# A helical minibinder against a Saccharothrix anti-anti-sigma factor

A phenylalanine in a loop of the Saccharothrix anti-anti-sigma factor lay at the centre of this binding site. Acidic loop residues flanked it on one side, and on the other a helix offered hydrophobic and basic side chains. The starting design, a 67-residue minibinder, set two helices against this surface.

Target sequence: MNGVPEQHSPLSTRCRCEVRQGNARACIAVTGEIDLSNAEELARVVVDALRVHRPQRLRLDLDGVTFLGAAGARALLQGRIEADREGCALEIGSAGTRVEKVLALCGVRADPLPSGVRSGSV

Starting binder: SELDEARREYERERDEILDEMEEIVKNAGEMSVREVERKMAEKMREMDELHLRYKRLRAELELAEAQ

Predicted complex (target, then binder):
């Protein structure tokens, strides 16, 4: 328990990186609300982790996220693009029920939506 | 409390928007790809605006309680 009180707003991130058998693996735990006011900050945190740690795998734990809007979904998609460019496997961890719906509907999850509803690119 | 009531009201409206988005996906076979994208973008915009309004109300109520 990291002692987080009831979360109503600001974005909080904690990044951990471990090296195992020469392979760097990073995890970013995200808490709070991801909206227009802070989506750029989230994107920067992801890019910074990729650049500083050069991990082979990066996991984003979204268990603490209480809201994910369009800007947040876009930031996650951009993070995946940047991870691919760096040769890093980006994994989006589990999230609450409502955030999971947004992740699915916006195309952030690996499972594709029906072909007529592809992409959270908007 | 007023804060709890505001949060519950926000969550109800948010869930309604999410339900509407799921309905758009369920009916996607009856619409063009462009029309589905437009409707989803509209709902995402509505959800973002609802959340911003809630954040403002929440901040106002928190200030009032601090007094």
């Amino acid at each position: 328990m990291n002692g987080v009180p009831e979360q109503h707003s600001p974005l909080s991130t904690r990044c951990r990186c471990e090296v195992r058998q020469g392979n760097a693996r990073a995890c970013i735990a995200v808490t709070g609300e991801i909206d227009l006011s802070n989506a750029e900050e989230l994107a920067r945190v992801v890019v910074d982790a990729l650049r500083v740690h050069r991990p082979q795998r990066l996991r984003l734990d979204l268990d603490g996220v209480t809201f994910l809007g369009a800007a947040g979904a876009r930031a996650l998609l951009q993070g995946r693009i940047e991870a691919d460019r760096e040769g890093c496997a980006l994994e989006i961890g589990s999230a609450g029920t409502r955030v999971e719906k947004v992740l699915a509907l916006c195309g952030v999850r690996a499972d594709p939506l029906p072909s007529g509803v592809r992409s959270g690119s908007v | 409390s007023e804060l709890d009531e505001a949060r519950r009201e926000y969550e109800r409206e948010r869930d309604e928007i999410l339900d509407e988005m799921e309905e758009i996906v369920k009916n996607a076979g009856e619409m063009s790809v462009r029309e589905v994208e437009r409707k989803m973008a509209e709902k995402m915009r509505e959800m973002d605006e609802l959340h911003l309004r809630y954040k403002r109300l929440r901040a106002e109520l928190e200030l009032a309680e601090a007094q």

All structures and outcomes described here were computed by structure prediction, and no binding was measured. Each mutant was made from the baseline, the best design up to that point, and compared with it. Substitutions always refer to the binder.

## 1. H51→Y and Y54→F

Both substitutions fell in the binder's second helix. H51 hydrogen-bonded to target E33 and lay against E33, D35 and the central phenylalanine, F67, while Y54 had no lasting contact with the target. Predicted binding was greatly reduced, and the mutant could not be placed reliably. Tyrosine may have fitted poorly beside the acidic loop, but the two effects could not be separated.

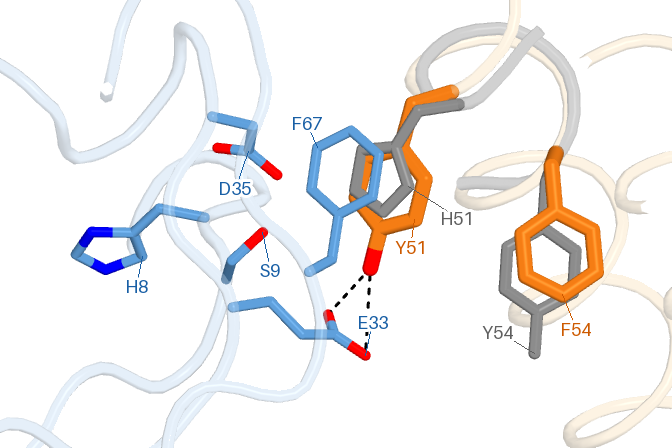
H51→Y and Y54→F near target E33, D35 and F67, with old side chains in gray, new ones in orange and target residues in blue. Throughout, dashed lines are the polar contacts of just the one model drawn; the text follows the consensus of the predictions, so the two can differ.

## 2. K55→Y

One turn further along, K55 formed a salt bridge with target D35 and a hydrogen bond to target S37. Tyrosine was predicted to diminish binding sharply, and no dependable complex emerged. A neutral ring probably could not replace a flexible, positive side chain next to the aspartate.

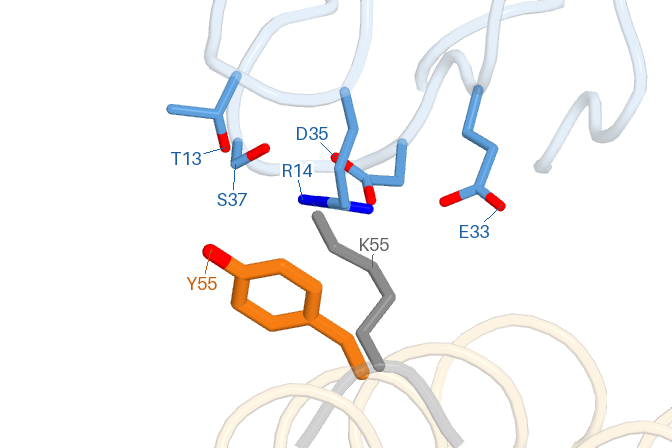
K55→Y beside target E33, D35 and S37.

## 3. A41→D and R58→K

In the second helix, A41 touched V122 at the target's C-terminus, and R58 made a salt bridge with target E33. The predicted effect was strongly negative, leaving the binding mode uncertain. Lysine kept the charge but may have lacked arginine's reach; alternatively, aspartate may have been unwelcome against a valine.

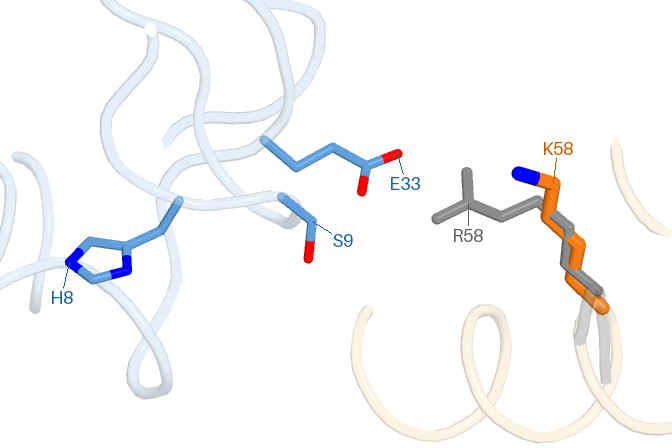
R58→K near target H8, S9 and E33.

## 4. M44→L

M44, midway along the second helix, rested on target G69, A70 and C106. The leucine mutant was inferior by the score. L44 still met A70 and C106 but not G69, and binder D15 and M47 lost touch with target R98 and F67, respectively. The shorter, branched side chain seemingly followed this surface less well than methionine.

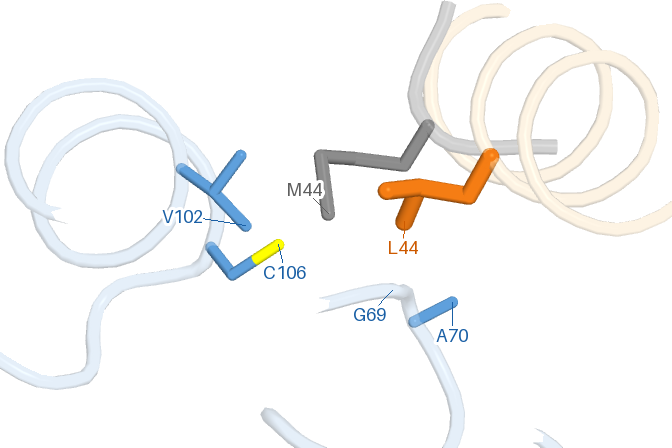
M44→L among target G69, A70, V102 and C106.

## 5. D19→N and R58→F

D19, in the first helix, only grazed target K101, whereas R58 was paired with target E33. Together the substitutions were expected to reduce affinity severely, and no reliable placement was found. Loss of the salt bridge seemed the likelier cause, although D19→N was never tested alone.

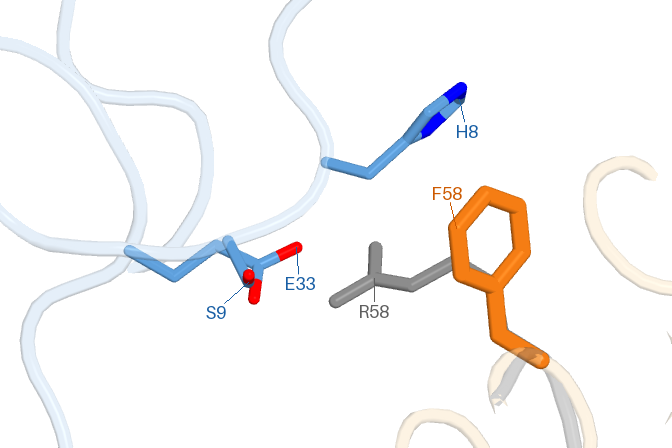
R58→F near target H8, S9 and E33, with the mutant laid onto the baseline's pose.

## 6. E22→M and M44→Q

E22 in the first helix lay against target K101 and L105 and formed a salt bridge with the lysine. M44 covered target G69, A70 and C106. This mutant was far inferior by the score, with no trustworthy model of the complex. It removed a charge pair and put a polar amide on a nonpolar patch, and either change could have been responsible.

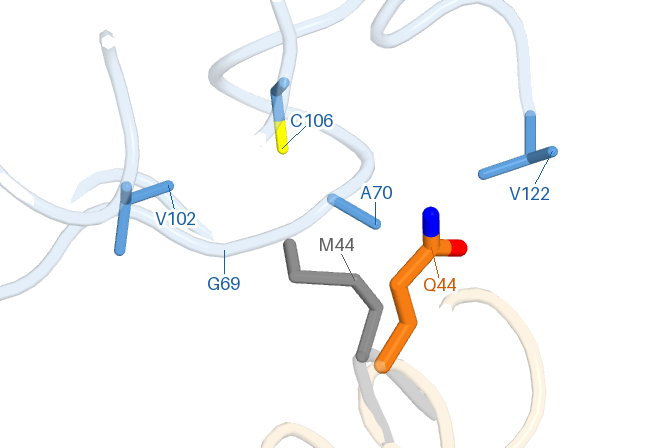
M44→Q near target G69, A70, V102 and C106, superimposed on the baseline's pose.

## 7. R58→I

This substitution changed only the arginine that bridged to target E33. Predicted binding fell steeply, and the binder had no well-defined position. With no second substitution involved, the result suggested that a short hydrocarbon could not do the work of a long cation here.

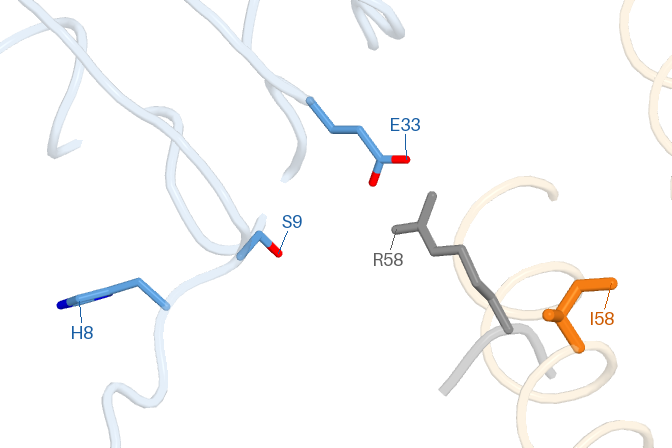
R58→I beside target H8, S9 and E33.

## 8. R58→W

Tryptophan, the largest side chain, took the place of the same partner of target E33. The predicted effect was strongly negative, again without a credible complex. Bulk and a ring NH apparently did not make up for the missing charge.

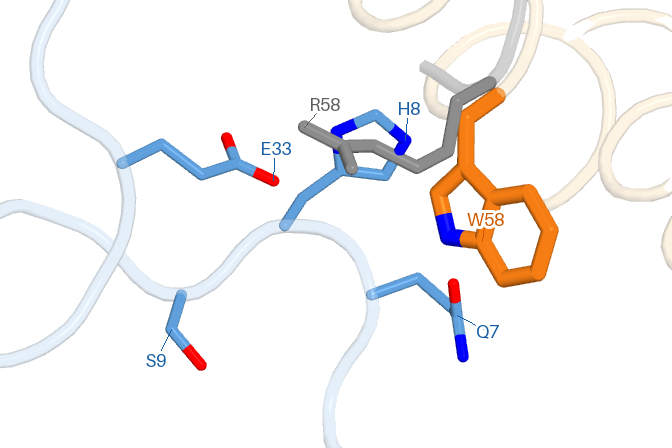
R58→W near target Q7, H8, S9 and E33.

## 9. D48→V

D48, in the second helix, accepted a hydrogen bond from the backbone of target A70. Valine was predicted to diminish binding greatly, and the mutant could not be docked with confidence. A70 begins a target helix, where exposed backbone NH groups suit a carboxylate. Valine offered them no acceptor, which probably explained the loss.

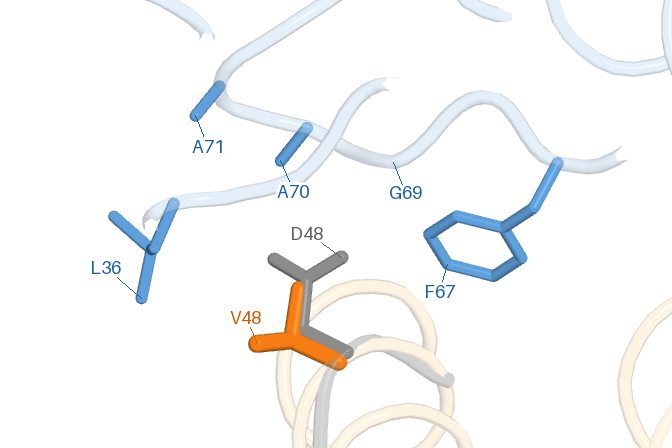
D48→V near target L36, G69, A70 and A71, shown on the baseline's pose.

## 10. R14→Y

R14, in the first helix, lay against target R98, placing like charges close together. Tyrosine was expected to enhance affinity, and the mutant became the baseline. Y14 packed against target F67 and R98 and hydrogen-bonded to the backbone of L68, while binder E11 also came into contact with R98. The gain plausibly combined relief of repulsion with a ring that fitted between the loop and the helix.

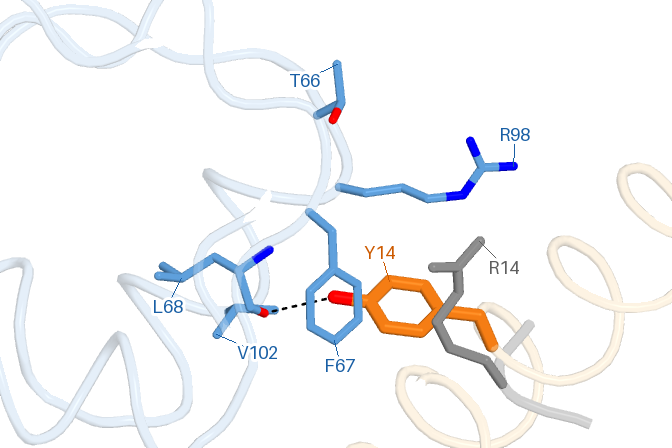
R14→Y among target F67, L68, R98 and V102.

## 11. H51→F

H51 still hydrogen-bonded to target E33 and touched E33, D35 and F67. With phenylalanine, predicted binding was improved, and the substitution was carried forward. F51 kept the same neighbours without the hydrogen bond, and binder K55 gained one to the backbone of target Q7. Nonpolar packing seemed to matter more here than the polar link. The earlier tyrosine differed by just a hydroxyl, but it had come with Y54→F and on another baseline, so the hydroxyl could not be blamed with certainty.

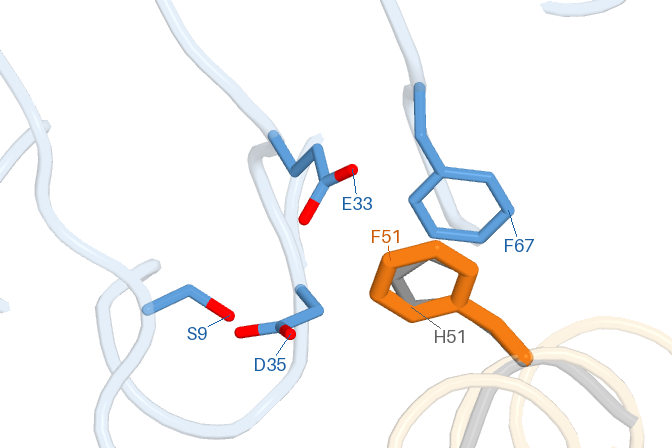
H51→F against target E33, D35 and F67.

## 12. E11→Q and F51→M

E11, in the first helix, touched target R98 and formed a salt bridge with it; F51 lay on target E33, D35 and F67. The double mutant was superior by the score and replaced the baseline. Q11 stayed against R98 without the salt bridge, and M51 retained the phenylalanine's partners. Binder Y14, D15 and E22 added packing against target V102, R98 and K101, respectively, while K55 lost its bond to target Q7. The first helix may have settled more closely, but neither substitution could be credited alone.

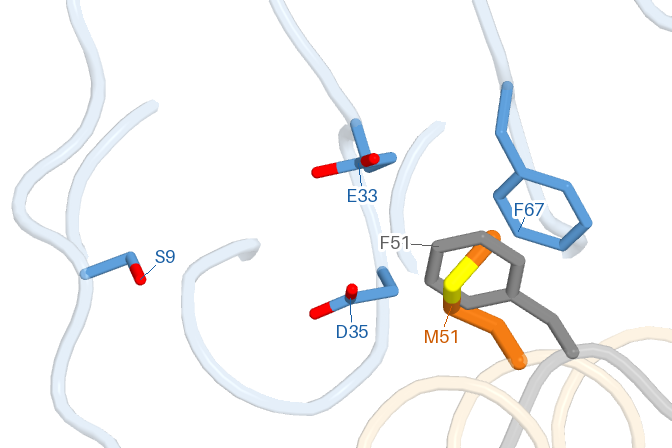
F51→M beside target E33, D35 and F67.

## 13. L18→I and K55→L

L18, in the first helix, rested on target R98 and K101. K55 touched target E33 and was paired with D35. The predicted effect was strongly negative, and the binder shifted on the target. I18 now met target K101 and V102, and L55 met target L11. Binder Q11 reached target F67, and M51 traded E33 for L68 and G69, while M47 left F67 and A70. Losing the lysine's charge fitted the earlier K55→Y result, though isoleucine may also have contributed.

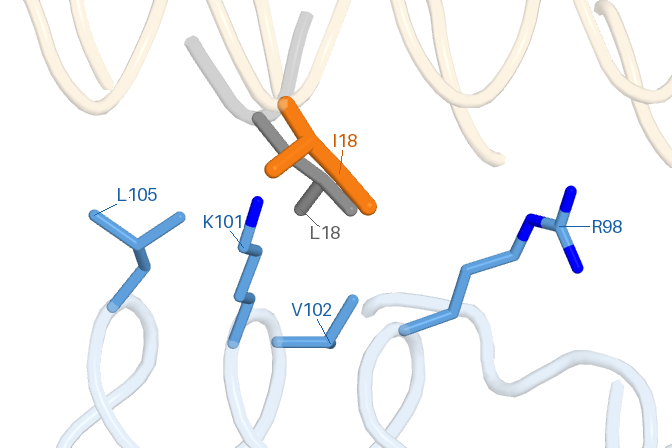
L18→I near target R98, K101, V102 and L105.

## 14. M47→E and D48→S

These second-helix neighbours sat at the heart of the interface. M47 covered target F67, G69, A70 and V102. D48 touched target L36 and A70, hydrogen-bonded to the backbone of A70 and A71, and formed a salt bridge with R74. The substitutions were expected to reduce affinity drastically, and no convincing complex was obtained. Either a charge on the hydrophobic patch or the loss of the aspartate's polar network could have sufficed.

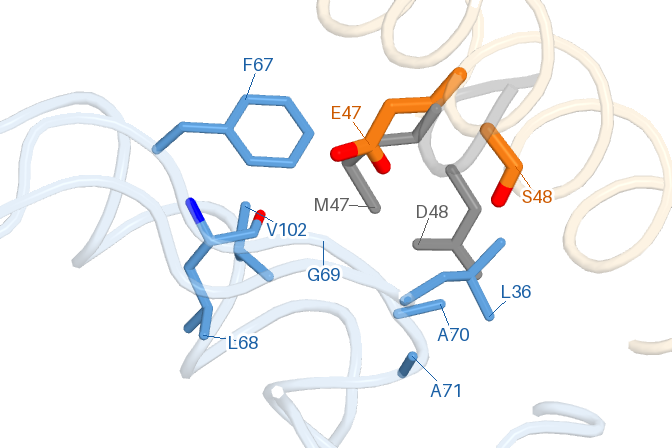
M47→E and D48→S near target F67, A70, A71 and V102, overlaid on the baseline's pose.

## 15. E37→Y

E37, early in the binder's second helix, made no persistent contact with the target. Predicted binding was essentially unchanged, and the baseline was retained. Y37 found no steady partner either, so the position apparently lay outside the working interface.

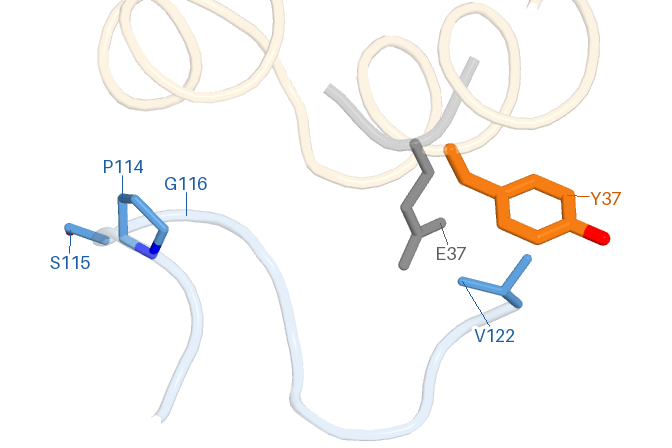
E37→Y with target P114, S115, G116 and V122.

## 16. R58→Y

In the current baseline, R58 still formed its salt bridge with target E33. Tyrosine was predicted to diminish binding. Y58 lay instead on target Q7 and H8, and binder K55 lost its contact with E33. Packing near the target's N-terminus seemed a poor exchange for the charge pair. The penalty was milder than for earlier replacements of R58, but the baseline had also changed.

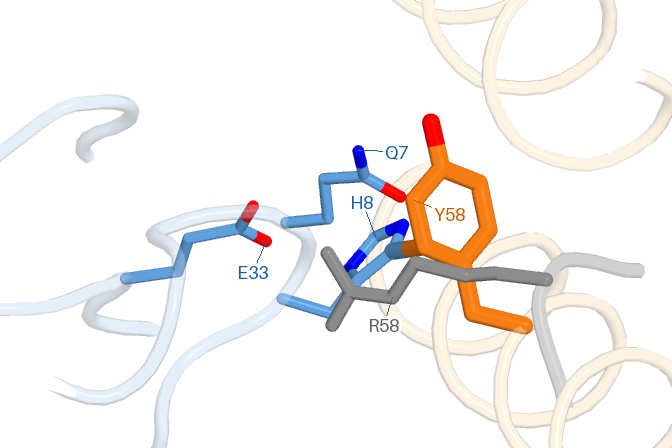
R58→Y near target Q7, H8 and E33.

## 17. M51→N

M51 spanned target E33, D35 and F67. The asparagine mutant was far inferior by the score. N51 reached only F67; elsewhere, binder D15 lost its packing on target R98, M47 left A70, and D48 lost its hydrogen bond to A71. A short, polar side chain probably could not fill the space that methionine or phenylalanine had occupied.

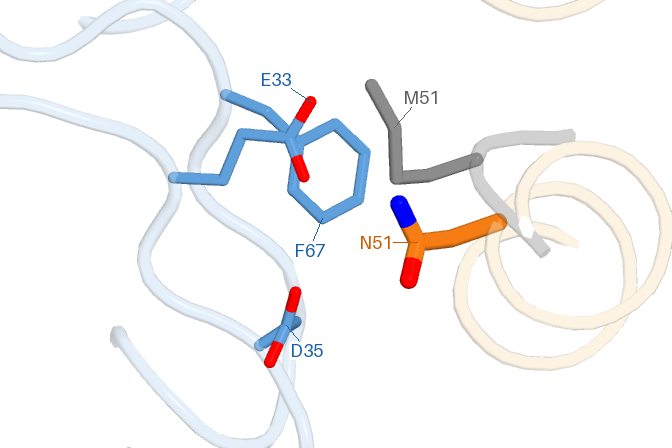
M51→N beside target E33, D35 and F67.

## 18. Y14→T

Y14 packed against target F67, R98 and V102 and hydrogen-bonded to the backbone of L68. With threonine, predicted binding was greatly reduced. T14 made no stable contact and the binder moved, with D15 and L18 losing their packing on target R98 and M47 leaving A70. Threonine also lacked the original arginine's charge, so tyrosine's advantage probably involved its ring and reach as well as relief of repulsion.

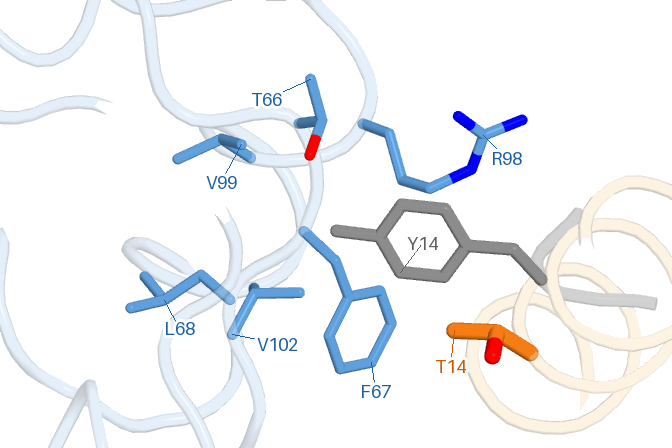
Y14→T among target F67, L68, R98 and V102.

## The resulting design

The best design was mutant 12, which differed from the start by E11→Q, R14→Y and H51→M. Its predicted binding was greatly improved, and its interface was modelled with confidence.

Final binder: SELDEARREYQREYDEILDEMEEIVKNAGEMSVREVERKMAEKMREMDELMLRYKRLRAELELAEAQ

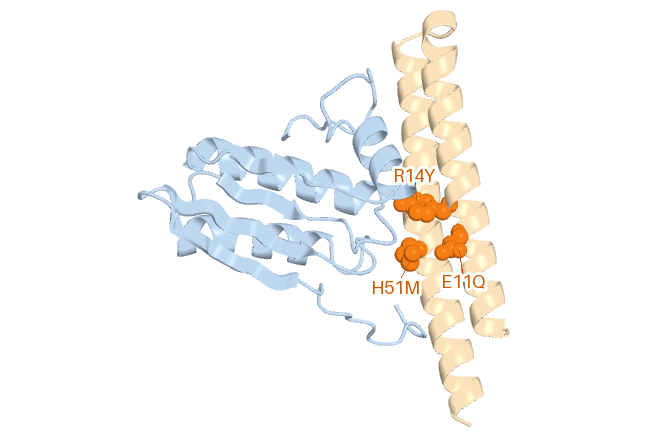
The final complex, with the target in pale blue, the binder in pale orange and side chains that differ from the start as orange spheres.

## What the predictions favored

The predictions favored enclosing target F67 with large, uncharged side chains. Tyrosine at binder position 14 supplied a ring and a hydrogen bond to the target backbone, and methionine or phenylalanine suited position 51. Binder Y10 and M47 completed this cluster, while methionine was preferred to leucine at position 44, over target A70 and C106.

Around this core, the models favored complementary charges: binder D48 at the start of the target's A70 helix and beside R74, and binder K55 and R58 facing target D35 and E33. Binder D15 paired with target R98, and L18, M21, E22 and M40 covered the same target helix, although none of these was varied alone.

The changes to avoid, by prediction, were a positive or small residue at position 14, a short polar one at 51, loss of the carboxylate at 48, and neutral replacements at 55 or 58.